The target was large ribosomal subunit protein uL23 from Leuconostoc mesenteroides subsp. mesenteroides, and the binder was a 121-residue nanobody.

Target sequence: MDARDIIRRPIITEASMAQTERKRYVFEVDTRATKPEIKKAIEEIFEVKVSGLNTANVRGKKKRQGRYVGYTRKLKKATVTLSKDSKDIQIFNEG

Starting nanobody: QVQLQESGGGLVQAGGSLRLSCAASGRIISIAIMGWYRQAPGKERELVATIILDDFIQYADSVRGRFTIARDNAKNTVYLQMNSLNPEDTAVYYCNARAKAEGASRYYNYWGQGTQVTVSS

Co-folded model of the target and the binder:
């Protein structure tokens, strides 16, 4: 599985933005991806060194649109911690 | 191998507009990051705008609100619309892509040759 197929998108929230000061970054990843695969993909795409990795599967949330009740899609979150000597991932414009 | 070709630079009066384009060509498996950097004489190369993982756009603070990056999904091409130009925008503008070429084992950074943008007062 190619690195671009594994790393889907950055997850940007107030909580995730605060974590970037501690070299932690949150991504949506392919639900089938393993921790070693995610680590390798992040290091390859962003030219960084990963020191820690946590994953969580997120259940779809109940949502209403008019008369329909449905669920948002399942996703897998990866929280990537970079080594102290790694460059930062400059995904977010904080300006 | 991947080639980046910039176009659209030139001389423009302050307050004017330019549109840069950059086409990526070659046997490309995937592009993860694509966008624009610039370097003024005597200064470090700096980020102007990038598109990350096809969806997320990043701008330098100095250009936010004046510059817009866009992508043509079909052509591996990015554009930089530069409005309300001022003399401080004068620089060589470089296209950059973090991409994986067919036959390559990993992603690499590719750079264009640069296009000069000069804004006169």
């Amino acid at each position: 599985m190619d690195a671009r197929d594994i790393i889907r998108r950055p997850i940007i929230t107030e909580a995730s933005m605060a974590q970037t000061e501690r070299k932690r970054y949150v991504f949506e990843v392919d639900t089938r991806a393993t921790k070693p695969e995610i680590k390798k993909a992040i290091e390859e795409i962003f030219e960084v060194k990963v020191s820690g990795l946590n994953t969580a599967n997120v259940r779809g949330k109940k949502k209403r649109q008019g008369r329909y009740v449905g669920y948002t899609r399942k996703l897998k979150k990866a929280t990537v911690t970079l080594s102290k000597d790694s460059k930062d991932i400059q995904i977010f414009n904080e300006g | 191998q991947v080639q980046l070709q910039e176009s659209g630079g030139g001389l423009v009066q302050a307050g004017g507009s330019l549109r840069l384009s950059c086409a990526a060509s070659g046997r490309i498996i995937s592009i993860a990051i694509m966008g624009w950097y610039r370097q003024a004489p005597g200064k470090e190369r700096e980020l102007v705008a990038t598109i990350i993982l096809d969806d997320f756009i990043q701008y330098a603070d100095s250009v936010r609100g004046r510059f817009t990056i866009a992508r043509d999904n079909a052509k591996n091409t990015v554009y930089l619309q530069m409005n309300s130009l001022n003399p401080e925008d004068t620089a060589v503008y470089y296209c950059n892509a973090r991409a994986k070429a067919e036959g390559a084992s990993r992603y690499y950074n590719y750079w264009g040759q640069g296009t000069q943008v000069t804004v006169s007062s």

The site on the target combined a nonpolar patch (Pro10, Ile12, Phe27, Ile45, Phe46), charged residues (Asp2, Arg4, Arg9, Glu44, Glu47) and the C-terminal loop from Gln90 to Gly95. Numbering runs sequentially along each chain and follows no antibody scheme. All structures were computed, so every effect on binding is a prediction and none was measured.

## Design 1: p.Leu53His

Leu53, in the binder's CDR2, lay against target Arg4, Arg9 and Pro10. Our model estimated that p.Leu53His greatly diminished binding, and the swap was dropped. Histidine hydrogen-bonded to target Arg4 and the backbone of Ile7 and Arg8, but left Arg9 and Pro10, while binder Asp54 lost its salt bridge to Arg4. The new polar bonds apparently could not replace leucine's nonpolar fit.

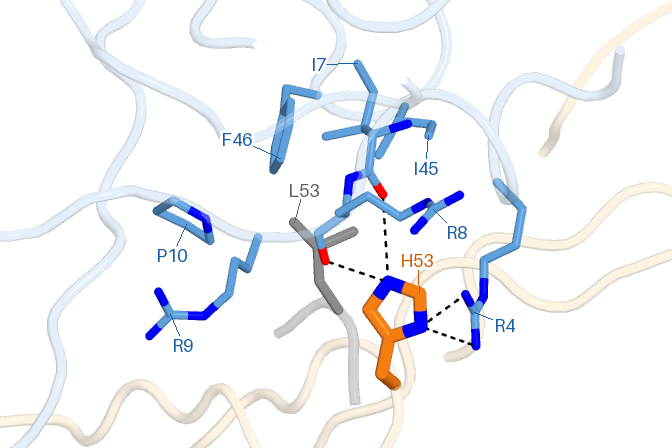
The p.Leu53His swap, with the old side chain gray, the new one orange and target residues blue, including Arg4, Ile7, Arg8, Arg9 and Pro10. In every panel, a dashed line is a polar contact in that particular model; the description keeps to bonds found in a majority of the models.

## Design 2: p.Lys100Arg

Lys100 in CDR3 formed a salt bridge with target Asp2. In the prediction, p.Lys100Arg seemed to help binding, and this design became the parent sequence. Arginine kept the bridge, while binder Arg106 lost contact with target Glu44. Arginine's flat end group may offer better hydrogen-bond geometry, though the contacts did not explain the gain.

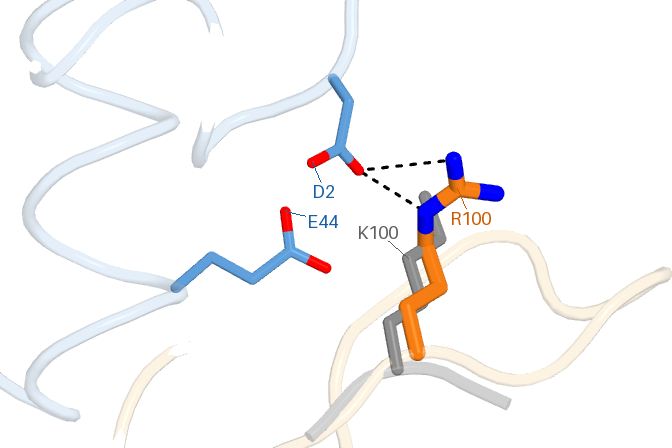
The p.Lys100Arg swap with target Asp2 and Glu44.

## Design 3: p.Gln58Ile and p.Ser105Thr

Gln58 in CDR2 rested on target Gln90 and hydrogen-bonded to its backbone, while Ser105 in CDR3 grazed target Glu44. The two swaps yielded a binder predicted to grip about as firmly as the parent sequence, and neither was kept. Ile58 traded the hydrogen bond for packing against target Gln90, Ile91 and Asn93, perhaps an even exchange. Thr105 made no lasting contact, and binder Arg106 returned to target Glu44.

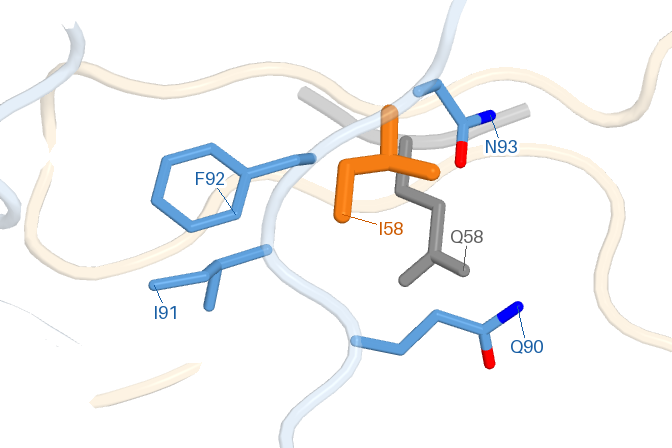
The p.Gln58Ile swap beside target Gln90 through Asn93.

## Design 4: p.Ile57Pro

Ile57 in CDR2 had no consistent contact with the target. Predicted affinity for the p.Ile57Pro variant went up, and the swap was carried forward. Proline only brushed target Phe92 and Asn93, but binder Ser30 gained a hydrogen bond to target Asp2, and binder Arg106 met target Glu44. Because proline restricts the backbone, it may have steadied CDR2 in a shape suited to the site.

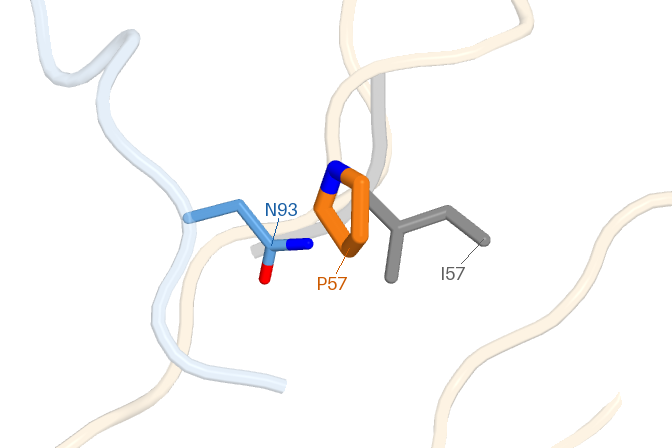
The p.Ile57Pro swap near target Asn93.

## Design 5: p.Gln58His and p.Ser105Thr

Binder Gln58 now touched target Gln90 and Phe92, still bonding to the Gln90 backbone, while binder Ser105 had no regular partner. Our model estimated that the paired swaps boosted binding, and both joined Arg100 and Pro57 in the parent sequence.

His58 packed against target Gln90 and Asn93 and hydrogen-bonded to both. Binder Pro57 settled onto target Phe92 and formed a backbone-to-backbone hydrogen bond with Asn93. Thr105 stayed free of steady contact, so histidine was the likelier contributor, although it was never tested alone.

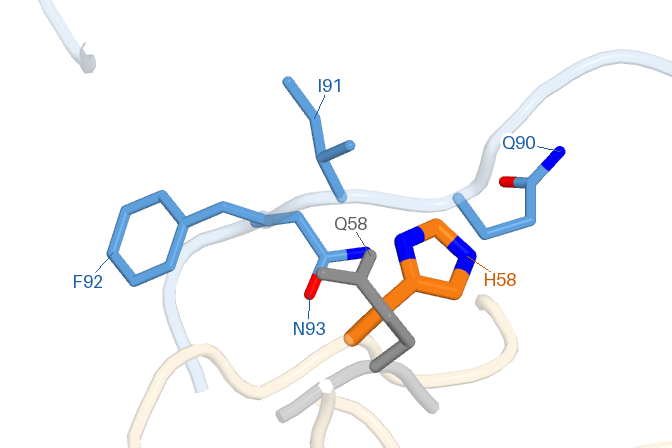
The p.Gln58His swap with target Gln90, Ile91, Phe92 and Asn93.

## Design 6: p.Asn109Ile

Asn109 in CDR3 hydrogen-bonded to target Glu47. As modelled, p.Asn109Ile seemed to hurt binding, so asparagine stayed. Isoleucine scarcely reached Glu47, and binder Ile33 lost contact with target Ile45. The likely cost was replacing a carboxylate's polar partner with a side chain unable to donate a hydrogen bond.

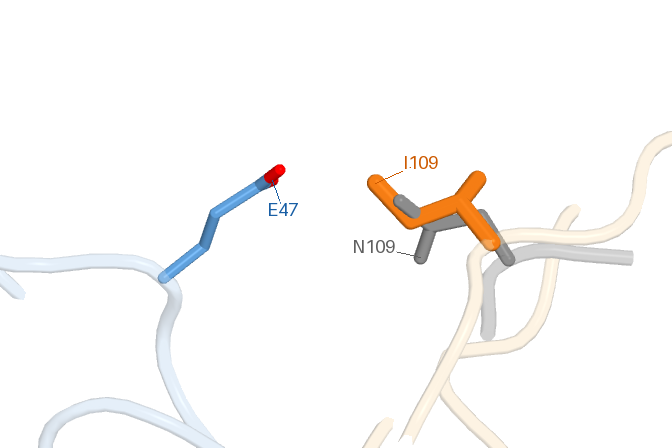
The p.Asn109Ile swap beside target Glu47.

## Design 7: p.Tyr59Ser

Tyr59 in CDR2 lay against target Gly95 and hydrogen-bonded through its own backbone to target Asn93. Serine yielded a binder expected to hold on about as firmly as the parent sequence, which was retained. The backbone bond survived, and a hydrogen bond to target Glu94 replaced the Gly95 contact. This suggested that the main chain mattered more here than the ring.

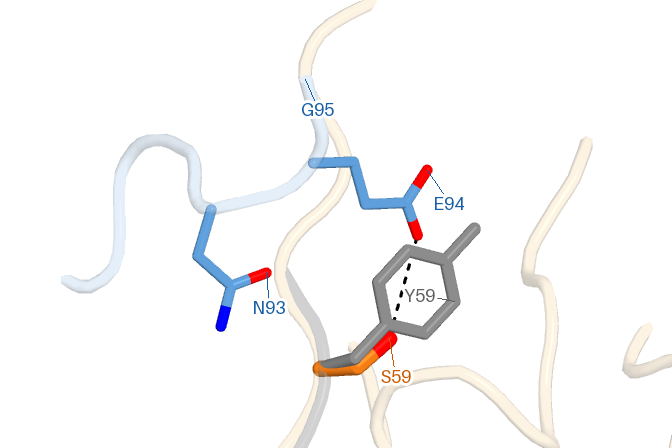
The p.Tyr59Ser swap with target Asn93, Glu94 and Gly95.

## Design 8: p.Arg100Asn

Binder Arg100 was salt-bridged to target Asp2. Predicted affinity for the p.Arg100Asn variant stayed about the same, and arginine remained. Asparagine hydrogen-bonded to Asp2, while binder Tyr107 gained a bond to the target's Arg4 backbone and a contact with Ile45. A positive charge therefore seemed dispensable, perhaps because a neutral donor and these extra contacts compensated.

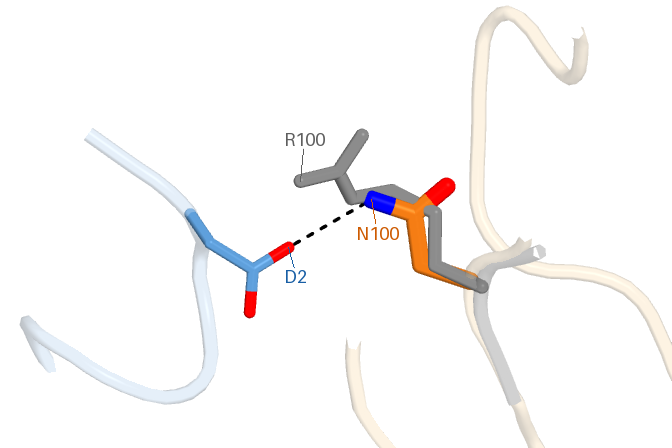
The p.Arg100Asn swap next to target Asp2.

## Design 9: p.Phe56Arg

Phe56 in CDR2 covered target Arg9, Pro10 and Ile12. Our model estimated that p.Phe56Arg sharply diminished binding, and it was discarded. Of those contacts, arginine kept only Ile12. Binder Pro57 and His58 also lost their hydrogen bonds to target Asn93, and Pro57 came away from target Phe92. A positive charge probably suited neither the nonpolar surface nor target Arg9, with the disturbance spreading along CDR2.

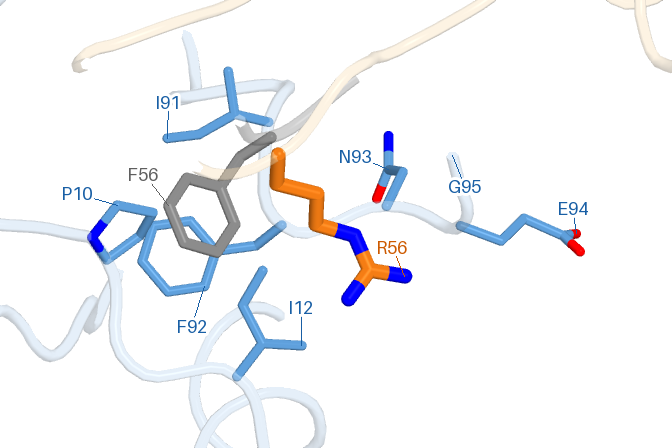
The p.Phe56Arg swap with target Pro10, Ile12 and Ile91 through Gly95.

## Design 10: p.Asp54Pro and p.Pro57Ile

In CDR2, Asp54 formed a salt bridge with target Arg4, while Pro57 touched target Phe92 and bonded to the Asn93 backbone. Together, the swaps seemed to hurt predicted binding badly, and neither was kept. Pro54 lost the bridge, and Ile57 kept the backbone bond but left Phe92. Binder Ser30 and Leu53 drew away from target Arg4, and Leu53 from Arg9 too, although binder Arg64 reached target Gly95. Both the missing charge and an altered loop shape could have contributed.

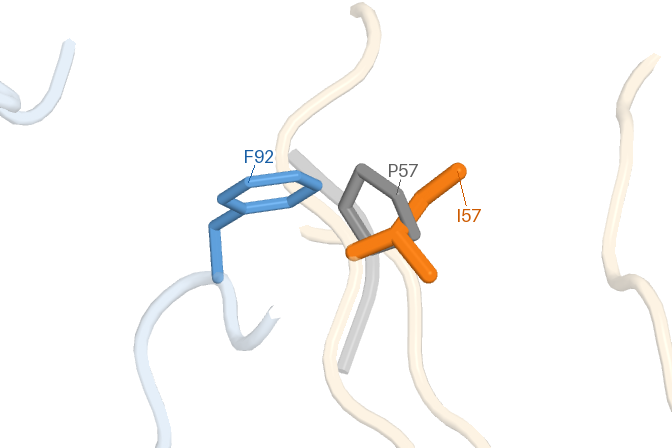
The p.Pro57Ile swap beside target Phe92.

## Design 11: p.Ala32Val and p.His58Arg

Ala32 in CDR1 sat against target Arg4 and Ile45, and binder His58 hydrogen-bonded to target Gln90 and Asn93. The swaps yielded a binder predicted to grip less firmly than the parent sequence, so both were dropped. Val32 kept alanine's contacts. Arg58 touched both of histidine's partners but bonded only to Gln90, and binder Pro57 lost its backbone bond to Asn93. Poorer pairing with the target's tail was a plausible cause, though valine's added bulk could not be excluded.

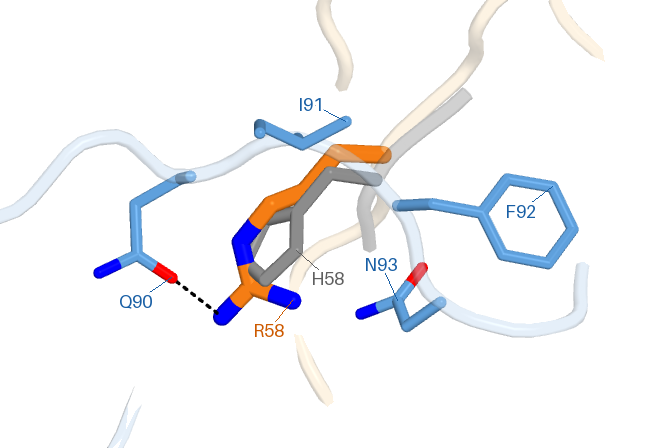
The p.His58Arg swap alongside target Gln90 through Asn93.

## Design 12: p.His58Lys

This time binder His58, the partner of target Gln90 and Asn93, was changed alone. Predicted affinity for the p.His58Lys variant went down, and histidine stayed. Like arginine, lysine bonded to Gln90 but not Asn93, and binder Pro57 again lost its backbone bond. A compact ring seemed better able to link those target residues than a long, flexible cation.

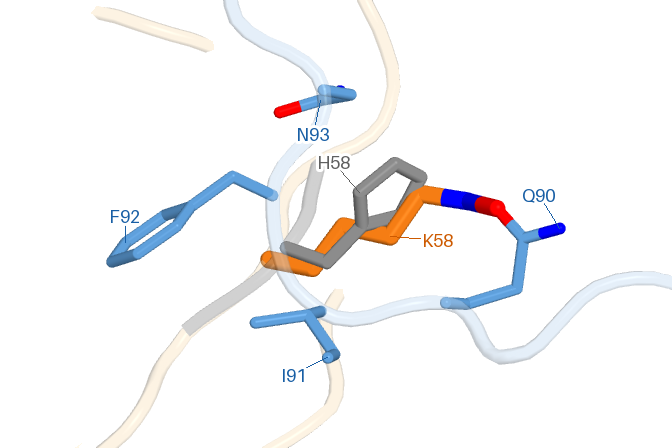
The p.His58Lys swap with target Gln90, Ile91, Phe92 and Asn93.

## Design 13: p.Ile31Glu and p.Thr50Tyr

Ile31 in CDR1 only skimmed target Arg4, as Thr50 in CDR2 did target Gln90. Our model estimated that the two swaps greatly diminished binding, and they were set aside. The variant could not be placed reliably on the target, so its contacts offered no explanation. Tyrosine may have crowded the interface, or glutamate unsettled CDR1, but their effects could not be separated.

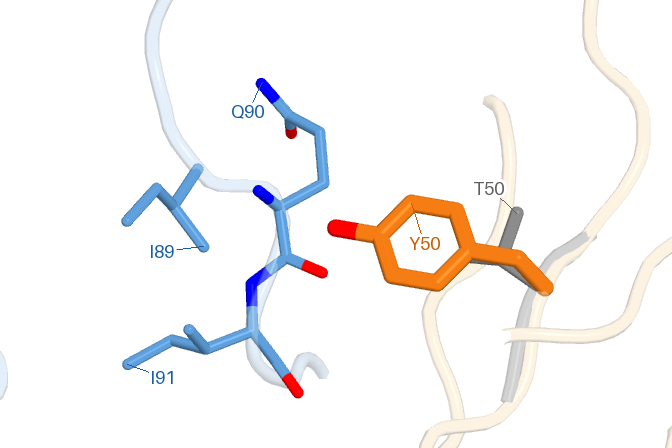
The p.Thr50Tyr swap, with the variant overlaid on the parent sequence's pose, near target Ile89, Gln90 and Ile91.

## Design 14: p.Tyr59Phe

Binder Tyr59 touched target Gly95 and used its backbone to bond with target Asn93. In the model, p.Tyr59Phe seemed to matter little for binding, and tyrosine was retained. Phenylalanine preserved both interactions, suggesting that the hydroxyl added little, in keeping with the tolerance for serine.

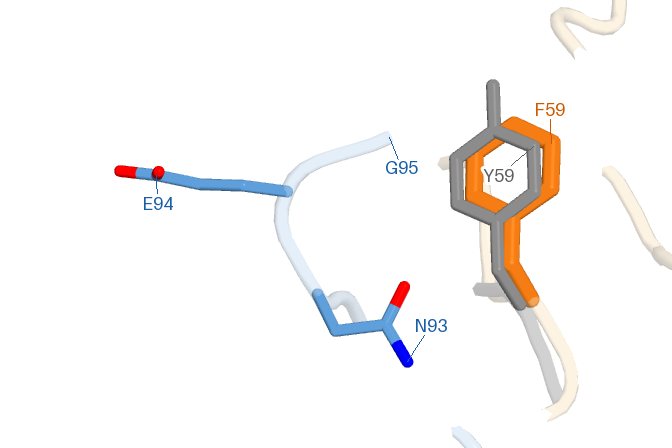
The p.Tyr59Phe swap beside target Asn93, Glu94 and Gly95.

## Design 15: p.Ser30Gly and p.Leu53Glu

Ser30 in CDR1 touched target Arg4, while binder Leu53 nestled among target Arg4, Arg9, Pro10, Phe27 and Phe46. The swaps yielded a binder expected to grip far less firmly, and the parent sequence stood. No dependable binding arrangement emerged. Burying a carboxylate against nonpolar rings was probably costly, consistent with p.Leu53His, but glycine might also have loosened CDR1.

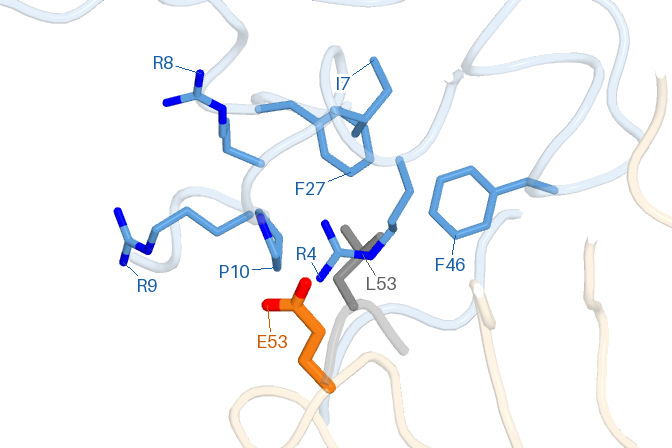
The p.Leu53Glu swap, with the variant overlaid on the parent sequence's pose, among target residues including Arg4, Arg9, Pro10, Phe27 and Phe46.

## Design 16: p.Phe56Leu

The ring of binder Phe56 spanned target Arg9, Pro10 and Ile12. Predicted affinity for the p.Phe56Leu variant fell, and it was not adopted. Leucine held Pro10 and Ile12 but missed Arg9, and binder Ile33 slipped off target Ile45. Nonpolar character alone seemed insufficient without the reach of a flat ring.

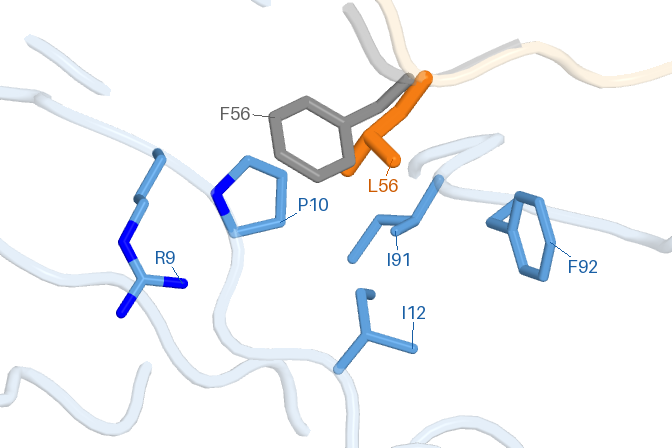
The p.Phe56Leu swap with target Arg9, Pro10, Ile12, Ile91 and Phe92.

## Design 17: p.Tyr107Val

Tyr107 in CDR3 lay against target Asp2, Ala3 and Glu44, hydrogen-bonding to Asp2 through its side chain and to Glu44 through its backbone. Our model estimated that p.Tyr107Val severely diminished binding, so tyrosine stayed. The variant's position on the target was too uncertain to assign contacts. Valine, short and lacking a hydroxyl, presumably could reproduce neither the broad packing nor the bond to Asp2.

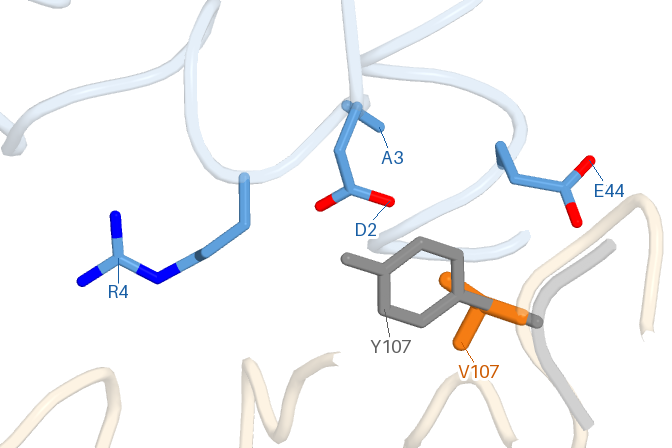
The p.Tyr107Val swap, with the variant overlaid on the parent sequence's pose, beside target Asp2, Ala3, Arg4 and Glu44.

## Design 18: p.Phe56Tyr

Binder Phe56 rested on target Arg9, Pro10 and Ile12. The p.Phe56Tyr swap seemed to make little difference to computed binding, and phenylalanine was kept. Tyrosine touched the same residues. Elsewhere, binder Leu53 left target Phe27, and target Arg4 gained a bond to the binder's Ile31 backbone but lay near the like-charged binder Arg71. Set against leucine and arginine, this result pointed to the aromatic ring as the useful feature.

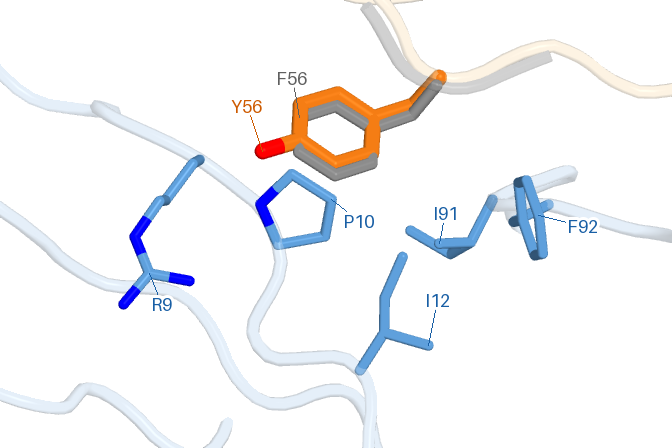
The p.Phe56Tyr swap among target Arg9, Pro10, Ile12, Ile91 and Phe92.

## The resulting nanobody and the target's preferences

Design 5 was the best overall, carrying p.Ile57Pro, p.Gln58His, p.Lys100Arg and p.Ser105Thr. It was predicted to bind far better than the starting nanobody, and its interface was modelled with confidence.

Final sequence: QVQLQESGGGLVQAGGSLRLSCAASGRIISIAIMGWYRQAPGKERELVATIILDDFPHYADSVRGRFTIARDNAKNTVYLQMNSLNPEDTAVYYCNARARAEGATRYYNYWGQGTQVTVSS

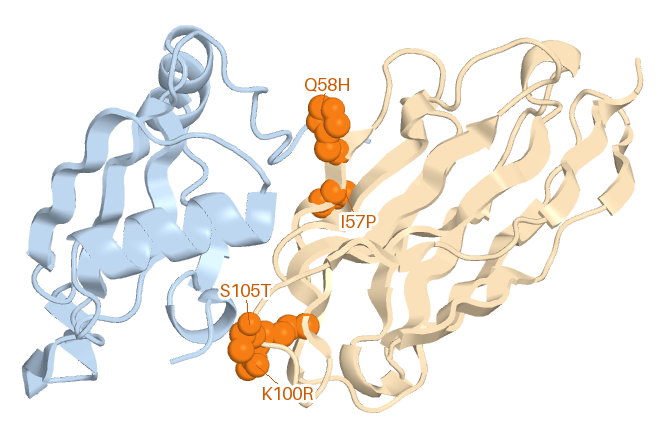
The whole final complex, with the target pale blue, the binder pale orange and the side chains that differ from the start as orange spheres.

The predictions favored a CDR2 that covered the target's nonpolar patch with leucine at binder position 53 and phenylalanine or tyrosine at 56. Between them, Asp54 paired with target Arg4, though its contribution was never isolated. Along the target's tail, they favored binder Pro57 and His58, with hydrogen bonds to target Gln90 and Asn93. Binder position 59 bonded through its backbone and tolerated serine or phenylalanine.

Against the target's acidic residues, the predictions favored hydrogen-bond donors in CDR3: tyrosine at 107, asparagine at 109, and arginine or asparagine at 100. Binder Arg98, never varied, formed salt bridges with target Glu44 and Glu47.

They argued against polar or charged side chains at binder position 53, nonaromatic ones at 56, long cations at 58, and aliphatic replacements at 107 or 109. They also disfavored p.Ile31Glu with p.Thr50Tyr, and p.Asp54Pro with p.Pro57Ile, without showing how the cost was divided within either pair.